An aspartate at the end of a short helix is the landmark of this binding site, with several side chains of the starting binder gathered around it. It belongs to a nitrophenyl compound nitroreductase subunit ArsF family protein from Bacteroidales, and the binder is a 112-residue nanobody. Every structure here is a prediction, and every verdict on binding is computed from those structures rather than measured.

Target sequence: MKKALLMLALAMGMFSCSTKSTETQTDQAQVAENVKDHVELVYFHGKQRCITCRAIEKYSQEVVDSLVTSGVPADELTFNVVDINENEAMADSYEVIGSSLYLVKFDNGQETRDNLTEFGFGYAKNKPDVFKQGLTDKIKTALK

Starting nanobody: EVQLVESGGGLVQAGGSLRLSCVASGIILSGRINAWYRQPPGNERDWVATIVNDMIGYADSVKGRFTVSRDNAKNTLYLQMNSLEPEDTATYYCWDQKSRIWGQGTLVTVSS

Folding the sequences together gives this model.
Amino acid sequence: MKKALLMLALAMGMFSCSTKSTETQTDQAQVAENVKDHVELVYFHGKQRCITCRAIEKYSQEVVDSLVTSGVPADELTFNVVDINENEAMADSYEVIGSSLYLVKFDNGQETRDNLTEFGFGYAKNKPDVFKQGLTDKIKTALK
Amino acid sequence: EVQLVESGGGLVQAGGSLRLSCVASGIILSGRINAWYRQPPGNERDWVATIVNDMIGYADSVKGRFTVSRDNAKNTLYLQMNSLEPEDTATYYCWDQKSRIWGQGTLVTVSS
């Protein structure tokens, strides 16, 4: 609330098209259905599901499940798995054409997207403990 | 249309028990992350418990007294509340993470 001025200043200049994906509501005051700050982990997948793609999804789900059962309120952290072919508007908004992992922070009505795709492909299959710990750390940092 | 409908609230004396239910329609709860929250009068909504498959987490203030469970055949989430204290007085809500839907709430009043 005290930083409403900061929110106004940023609404015009950063990833301004991010709010038009699957939501038909384009008003920034309406972007967050619940004006409460939260974090969303979004995994996009295509038709082909490679071994690494499946590992990213599996271990991302495990991280989110562990966090929400160990003290992170479930309304502050969600995991959204998106089929690109069934959600073209959202895929277009994120400009994704294949398997992609995003960490999305909603802070005072502002949306910030952190692309974790390289991180996921680098670690999820071969070093799952590194992937899960790193993802946990990134999520905890975003929740602050 | 997705709906979550809580029931089982009411007035109970301190030390008593209540069982809350949350019936879902339009979605299947099995395999989802579901949670109970409560909003004490004049306060913000507080996390109470979360269930996903066999994993369950509780807020410290209710651990040992409250038990969350889910009956997948009835598509219903439960909160068993034992050893109730006046501080447990609140409107209780269920939450489904995937749909991001809250129930309408059920009021629990614990008298001293």

Residues are numbered sequentially along each chain, not by an antibody scheme. The aspartate is the target's D75, and the nanobody meets it with Y37 and W102 from the framework and W95 from CDR3. Binder Q97 reaches the adjoining strand at target L77 and T78, while binder W47 covers target G71 and P73. CDR1 and CDR2 face a target helix carrying D65, V68 and T69. Each variant makes one mutation in the running best and is compared with it.

## Variant 1: I56S

Put simply, I56S is predicted to make this binder stick to the target more tightly. In CDR2, the old isoleucine only grazes target T69, and the small, polar serine does the same. Elsewhere, this model loses a hydrogen bond from binder T50 to the backbone of target V68, and binder M55 lets go of target S66. Neither loss explains an improvement, so the cause may lie in how the loop settles. I56S becomes the running best.

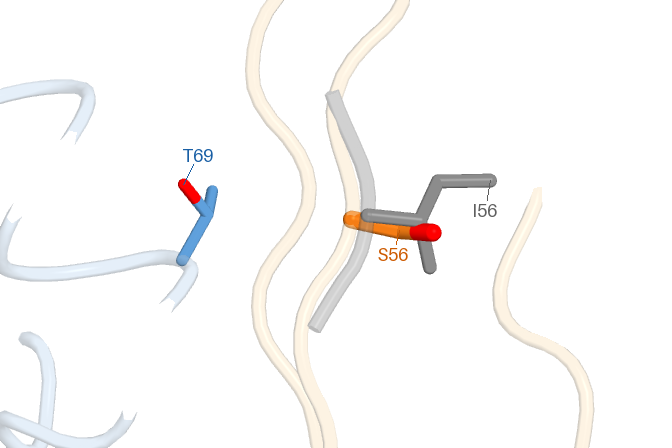
Binder mutation I56S beside target T69, with the old side chain in gray, the new one in orange and the target in blue. Throughout, dashed lines are the polar contacts of just the one model drawn; the description keeps to bonds found in a majority of the models.

## Variant 2: R100S

The R100S variant is dropped, as it is modelled to bind worse. The long, positively charged arginine in CDR3 brushes target H38, E40 and T78, whereas serine makes no lasting contact. Those light contacts might be worth something, but one substitution cannot establish that.

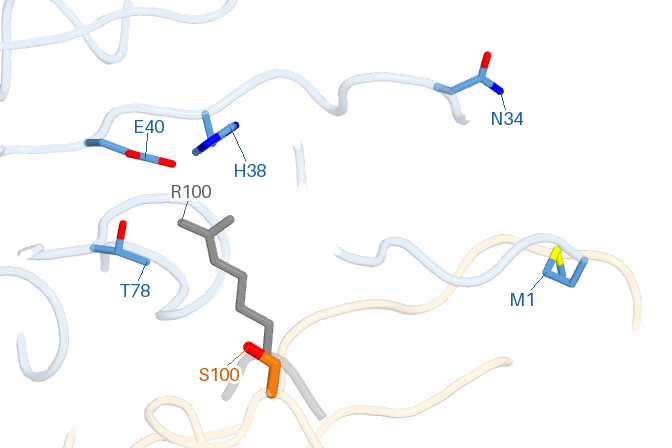
R100S with nearby target residues, including H38, E40 and T78.

## Variant 3: G57A

In CDR2, G57A sharply weakens predicted binding. The glycine sits just within reach of target T69, and with alanine there the complex can no longer be modelled reliably. Glycine fits tight spaces and allows backbone angles that other residues resist, so even one added methyl group may crowd the target or distort the nanobody. G57 stays.

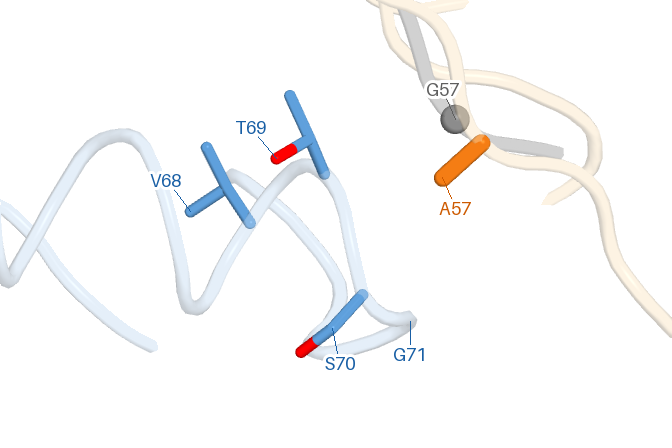
G57A next to target V68, T69, S70 and G71.

## Variant 4: M55K

M55K is expected to loosen the binder's hold. Both methionine and lysine lie against target T69, so this CDR2 contact survives and does not itself account for the decline. Lysine might seem a natural partner for nearby target D65, but no salt bridge appears. It may be bringing a charge to the helix surface without finding compensation, and the running best keeps methionine.

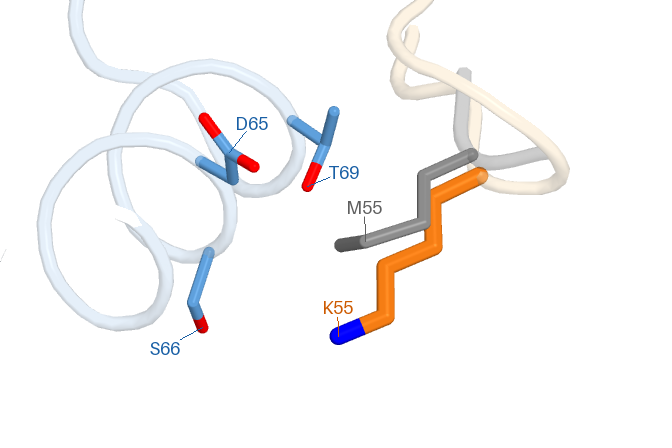
M55K alongside target D65, S66 and T69.

## Variant 5: R100T

The R100T variant brings no real gain or loss in computed binding. Like serine, threonine gives up the arginine's faint contacts with target H38, E40 and T78, yet this time there is no clear penalty. The contacts therefore do not explain why the two substitutions differ, and they look dispensable. With nothing gained, R100 remains.

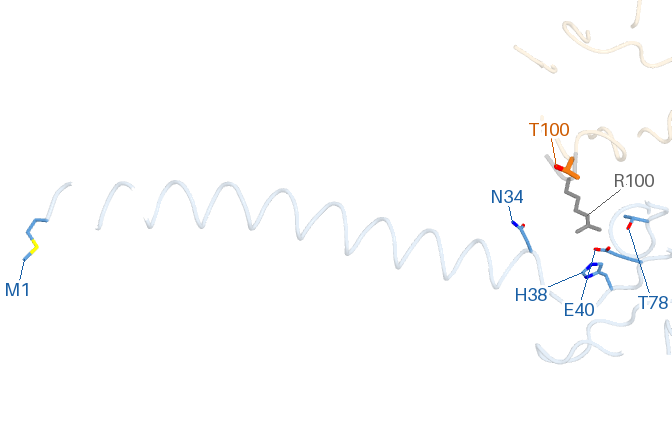
R100T with surrounding target residues, including H38, E40 and T78.

## Variant 6: V52Y

Back in CDR2, V52Y greatly reduces predicted binding. The compact valine rests against target D65, while the tyrosine variant finds no dependable binding position. A likely reading is that there is too little room against the helix for an aromatic ring. The mutation is discarded.

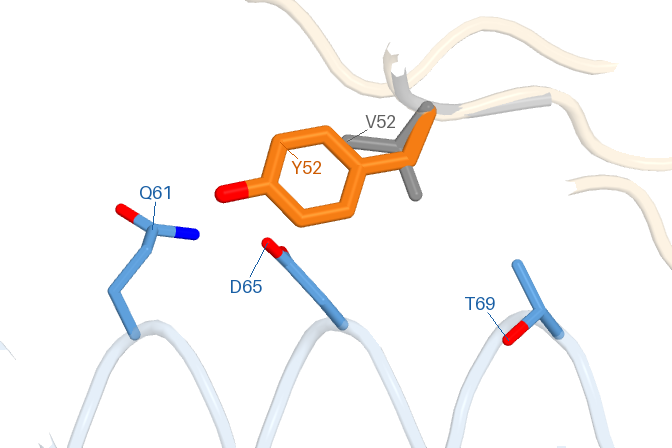
V52Y near target Q61, D65 and T69, with the variant laid onto the earlier design's pose.

## Variant 7: Q97Y

Q97Y makes the modelled binder stick far less well. The CDR3 glutamine hydrogen-bonds to the backbone of target A74 and L77 and leans on T78, but with tyrosine the model cannot settle on a convincing complex. An amide can both donate and accept hydrogen bonds in a small space. A rigid ring with a distant hydroxyl probably cannot reproduce that arrangement, and Q97Y is set aside.

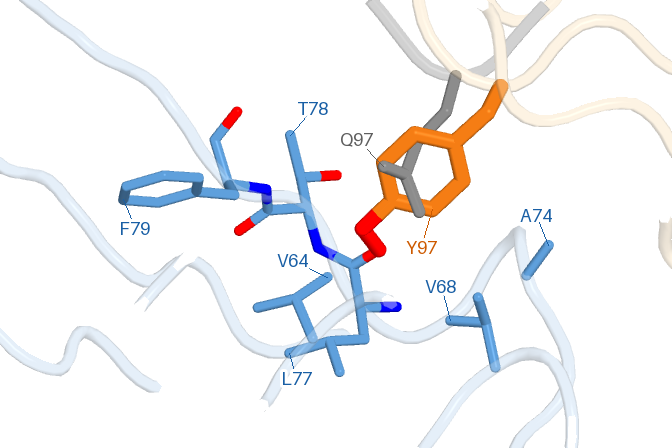
Q97Y among target residues including A74, L77, T78 and F79.

## Variant 8: W95Y

The W95Y variant is a keeper, predicted to bind better. In the running best, this CDR3 tryptophan contacts only target D75, although it also reached A74 in the starting model. Tyrosine lies against both. The smaller ring may sit more comfortably at the end of the short helix while still offering a flat aromatic face; no new hydrogen bond is seen. The running best is now I56S/W95Y.

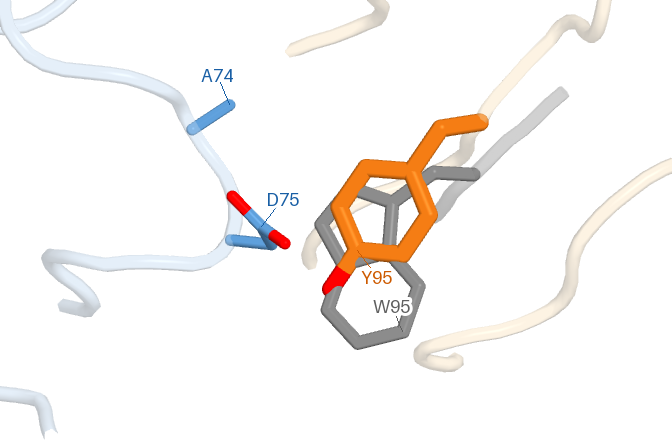
W95Y beside target A74 and D75.

## Variant 9: S56G

At the edge of the CDR2 contact, S56G weakens computed binding. Glycine skims target T69 just as serine does. The neighbours shift, with binder V52 gaining contact with target T69 and binder M55 losing target D65. That exchange may be unfavorable, or a second glycine next to G57 may leave the loop too flexible. Serine is retained.

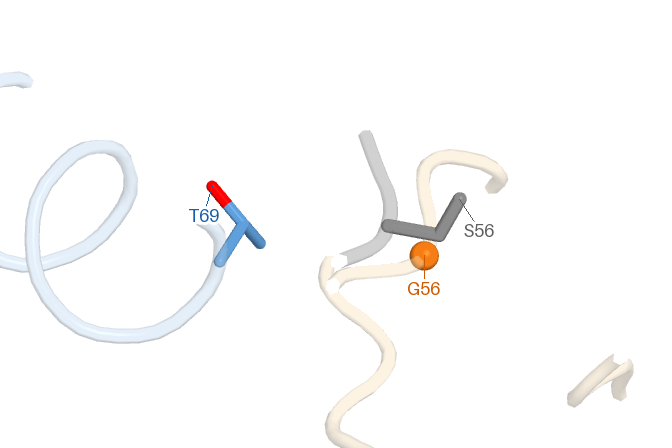
S56G near target T69.

## Variant 10: T50I

Put simply, T50I is predicted to make the binder stick much less tightly. This CDR2 threonine both nestles against target V68 and hydrogen-bonds to its backbone, a bond that is present again in the current running best. The isoleucine variant yields no trustworthy complex. Isoleucine keeps the branched shape but removes the hydroxyl and adds bulk, and either change could spoil a close fit. T50 stays.

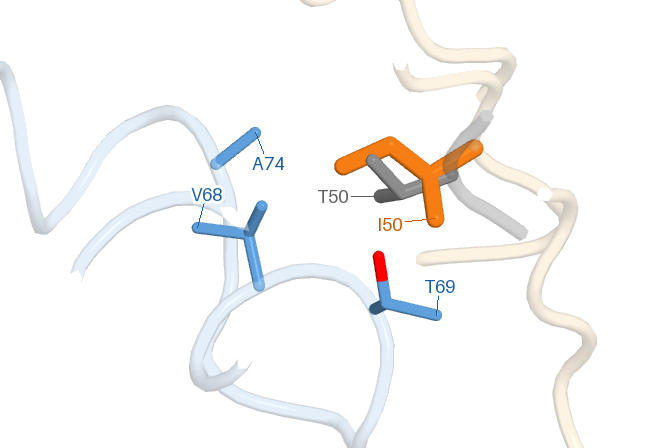
T50I with target V68, T69 and A74.

## Variant 11: S56F

The S56F variant is modelled to bind about as well as the running best. Even phenylalanine makes only glancing contact with target T69, while binder M55 regains target S66. Since a large hydrophobic ring matches serine here, the earlier gain over isoleucine is unlikely to be a simple matter of size or polarity. Serine carries forward.

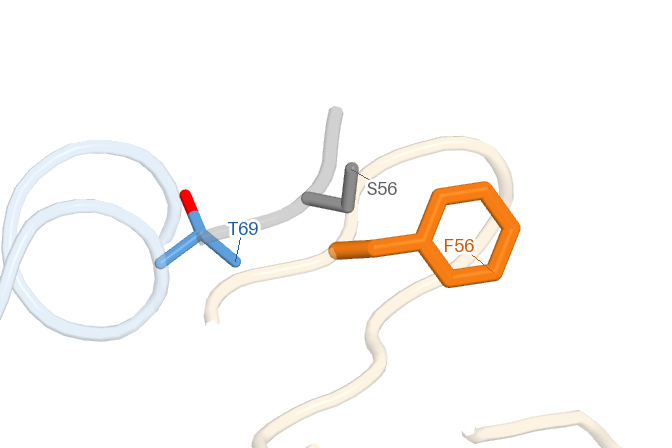
S56F near target T69.

## Variant 12: I33L

In CDR1, I33L causes a large fall in predicted binding. Isoleucine and leucine both press against target V68, so the contacts alone give no explanation. The two have the same atoms, but isoleucine branches closer to the backbone. The inference is that shape matters at this hydrophobic spot, even in a swap that looks conservative. I33L is rejected.

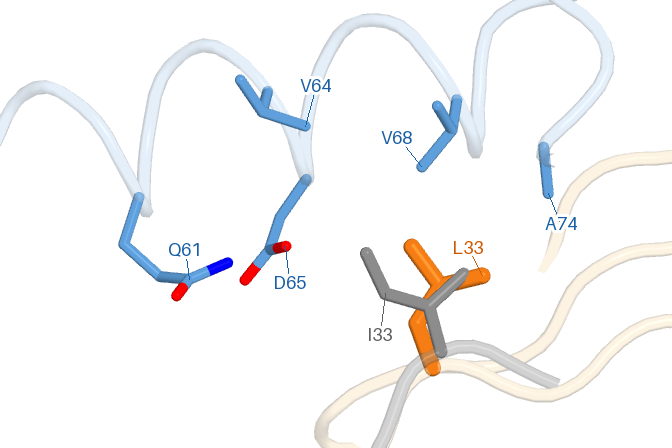
I33L facing target Q61, V64, D65, V68 and A74.

## Variant 13: R100N

R100N is expected to leave the binder's grip much as it was. In the current running best the arginine forms a salt bridge with target E40, and asparagine keeps no stable contact at all. Exposed salt bridges often contribute little, because water serves both charges well, and that may be the case here. The running best is unchanged.

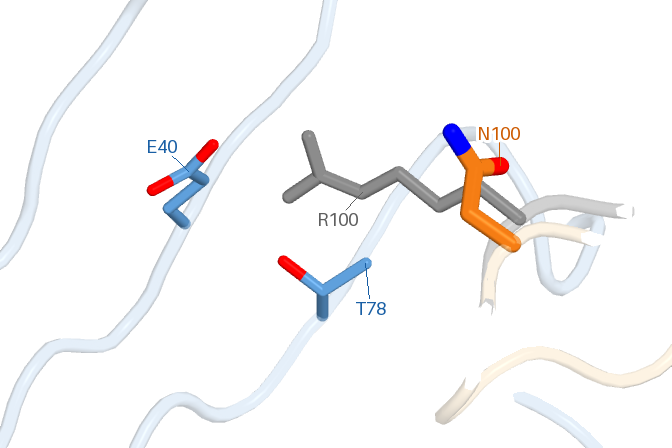
R100N with target E40 and T78.

## Variant 14: Q97N

The Q97N variant is kept, with far better predicted binding. Asparagine preserves the glutamine's hydrogen bonds to the backbone of target A74 and L77, along with its contact with T78. Binder R100 even loses its salt bridge to target E40, so added contacts are not the explanation. With one methylene fewer, asparagine may place the same amide with less strain and less freedom to give up, which also fits the poor showing of bulky tyrosine. The running best becomes I56S/W95Y/Q97N.

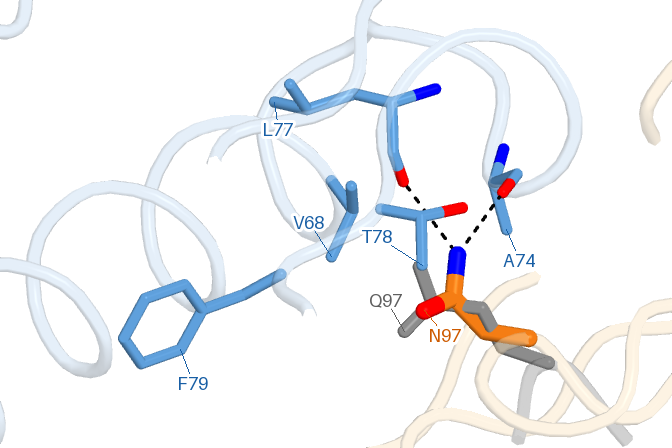
Q97N among target V68, A74, L77, T78 and F79.

## Variant 15: I33T

Returning to CDR1, I33T weakens modelled binding. The isoleucine's firm contact with target V68 gives way to light touches on D65, V68 and A74. Binder N97 gains a hydrogen bond to target T78, but that does not make up the difference. Threonine is smaller and more polar, yet shares isoleucine's branch point and costs less than leucine did in the earlier background. Both shape and hydrophobic bulk seem to count, and I33 is retained.

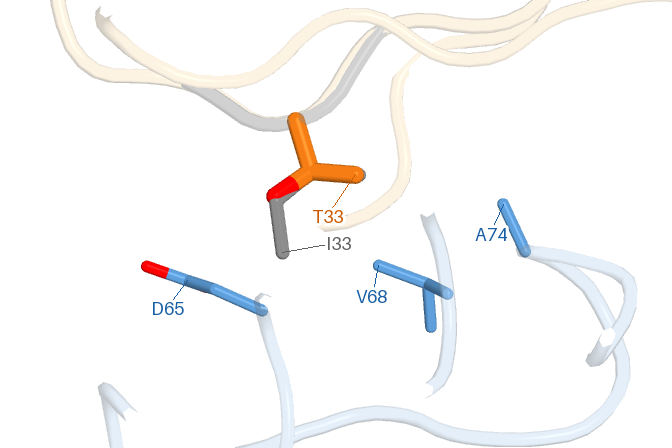
I33T near target D65, V68 and A74, with the old binder laid onto the new pose.

## What the target wants

The best design overall is I56S/W95Y/Q97N. It is predicted to bind far better than the starting nanobody, and its interface is modelled with confidence.

Final nanobody: EVQLVESGGGLVQAGGSLRLSCVASGIILSGRINAWYRQPPGNERDWVATIVNDMSGYADSVKGRFTVSRDNAKNTLYLQMNSLEPEDTATYYCYDNKSRIWGQGTLVTVSS

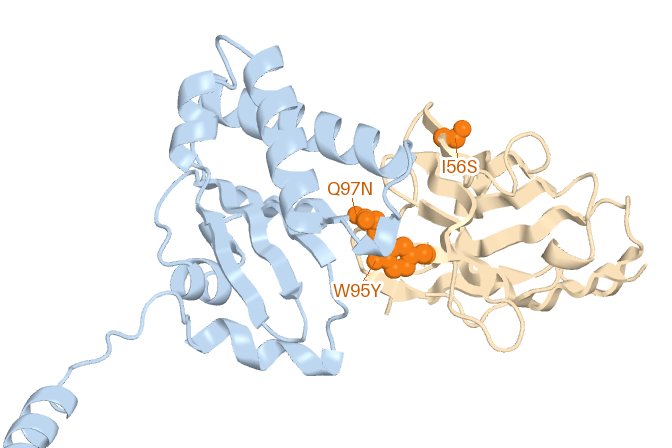
The final complex, with the target in pale blue, the binder in pale orange and the side chains that differ from the start as orange spheres.

Around target A74 and D75, the predictions favor an aromatic cluster, with tyrosine preferred to tryptophan at binder position 95. Binder Y37 hydrogen-bonds to D75 and to the backbone of both residues, W102 flanks D75, and W47 covers target G71 and P73, though these framework residues are never varied. At binder position 97, the preference is for a short amide that reaches the backbone of target A74 and L77.

Along the target helix, the models favor a close fit: isoleucine at binder position 33 and threonine at 50 against V68, a compact valine at 52 against D65, uncharged methionine at 55 across D65 and T69, and glycine at 57. The edges are more forgiving. Position 56 does well with serine or phenylalanine, and position 100, whose arginine ends up hydrogen-bonded to target H38, tolerates threonine or asparagine.

The predictions argue most strongly against added bulk at binder positions 50, 52 and 57, a ring at 97, and altered branching at 33. Threonine at 33, lysine at 55, glycine at 56 and serine at 100 carry smaller penalties. All three computed gains come from smaller side chains that keep the contacts made at their own position.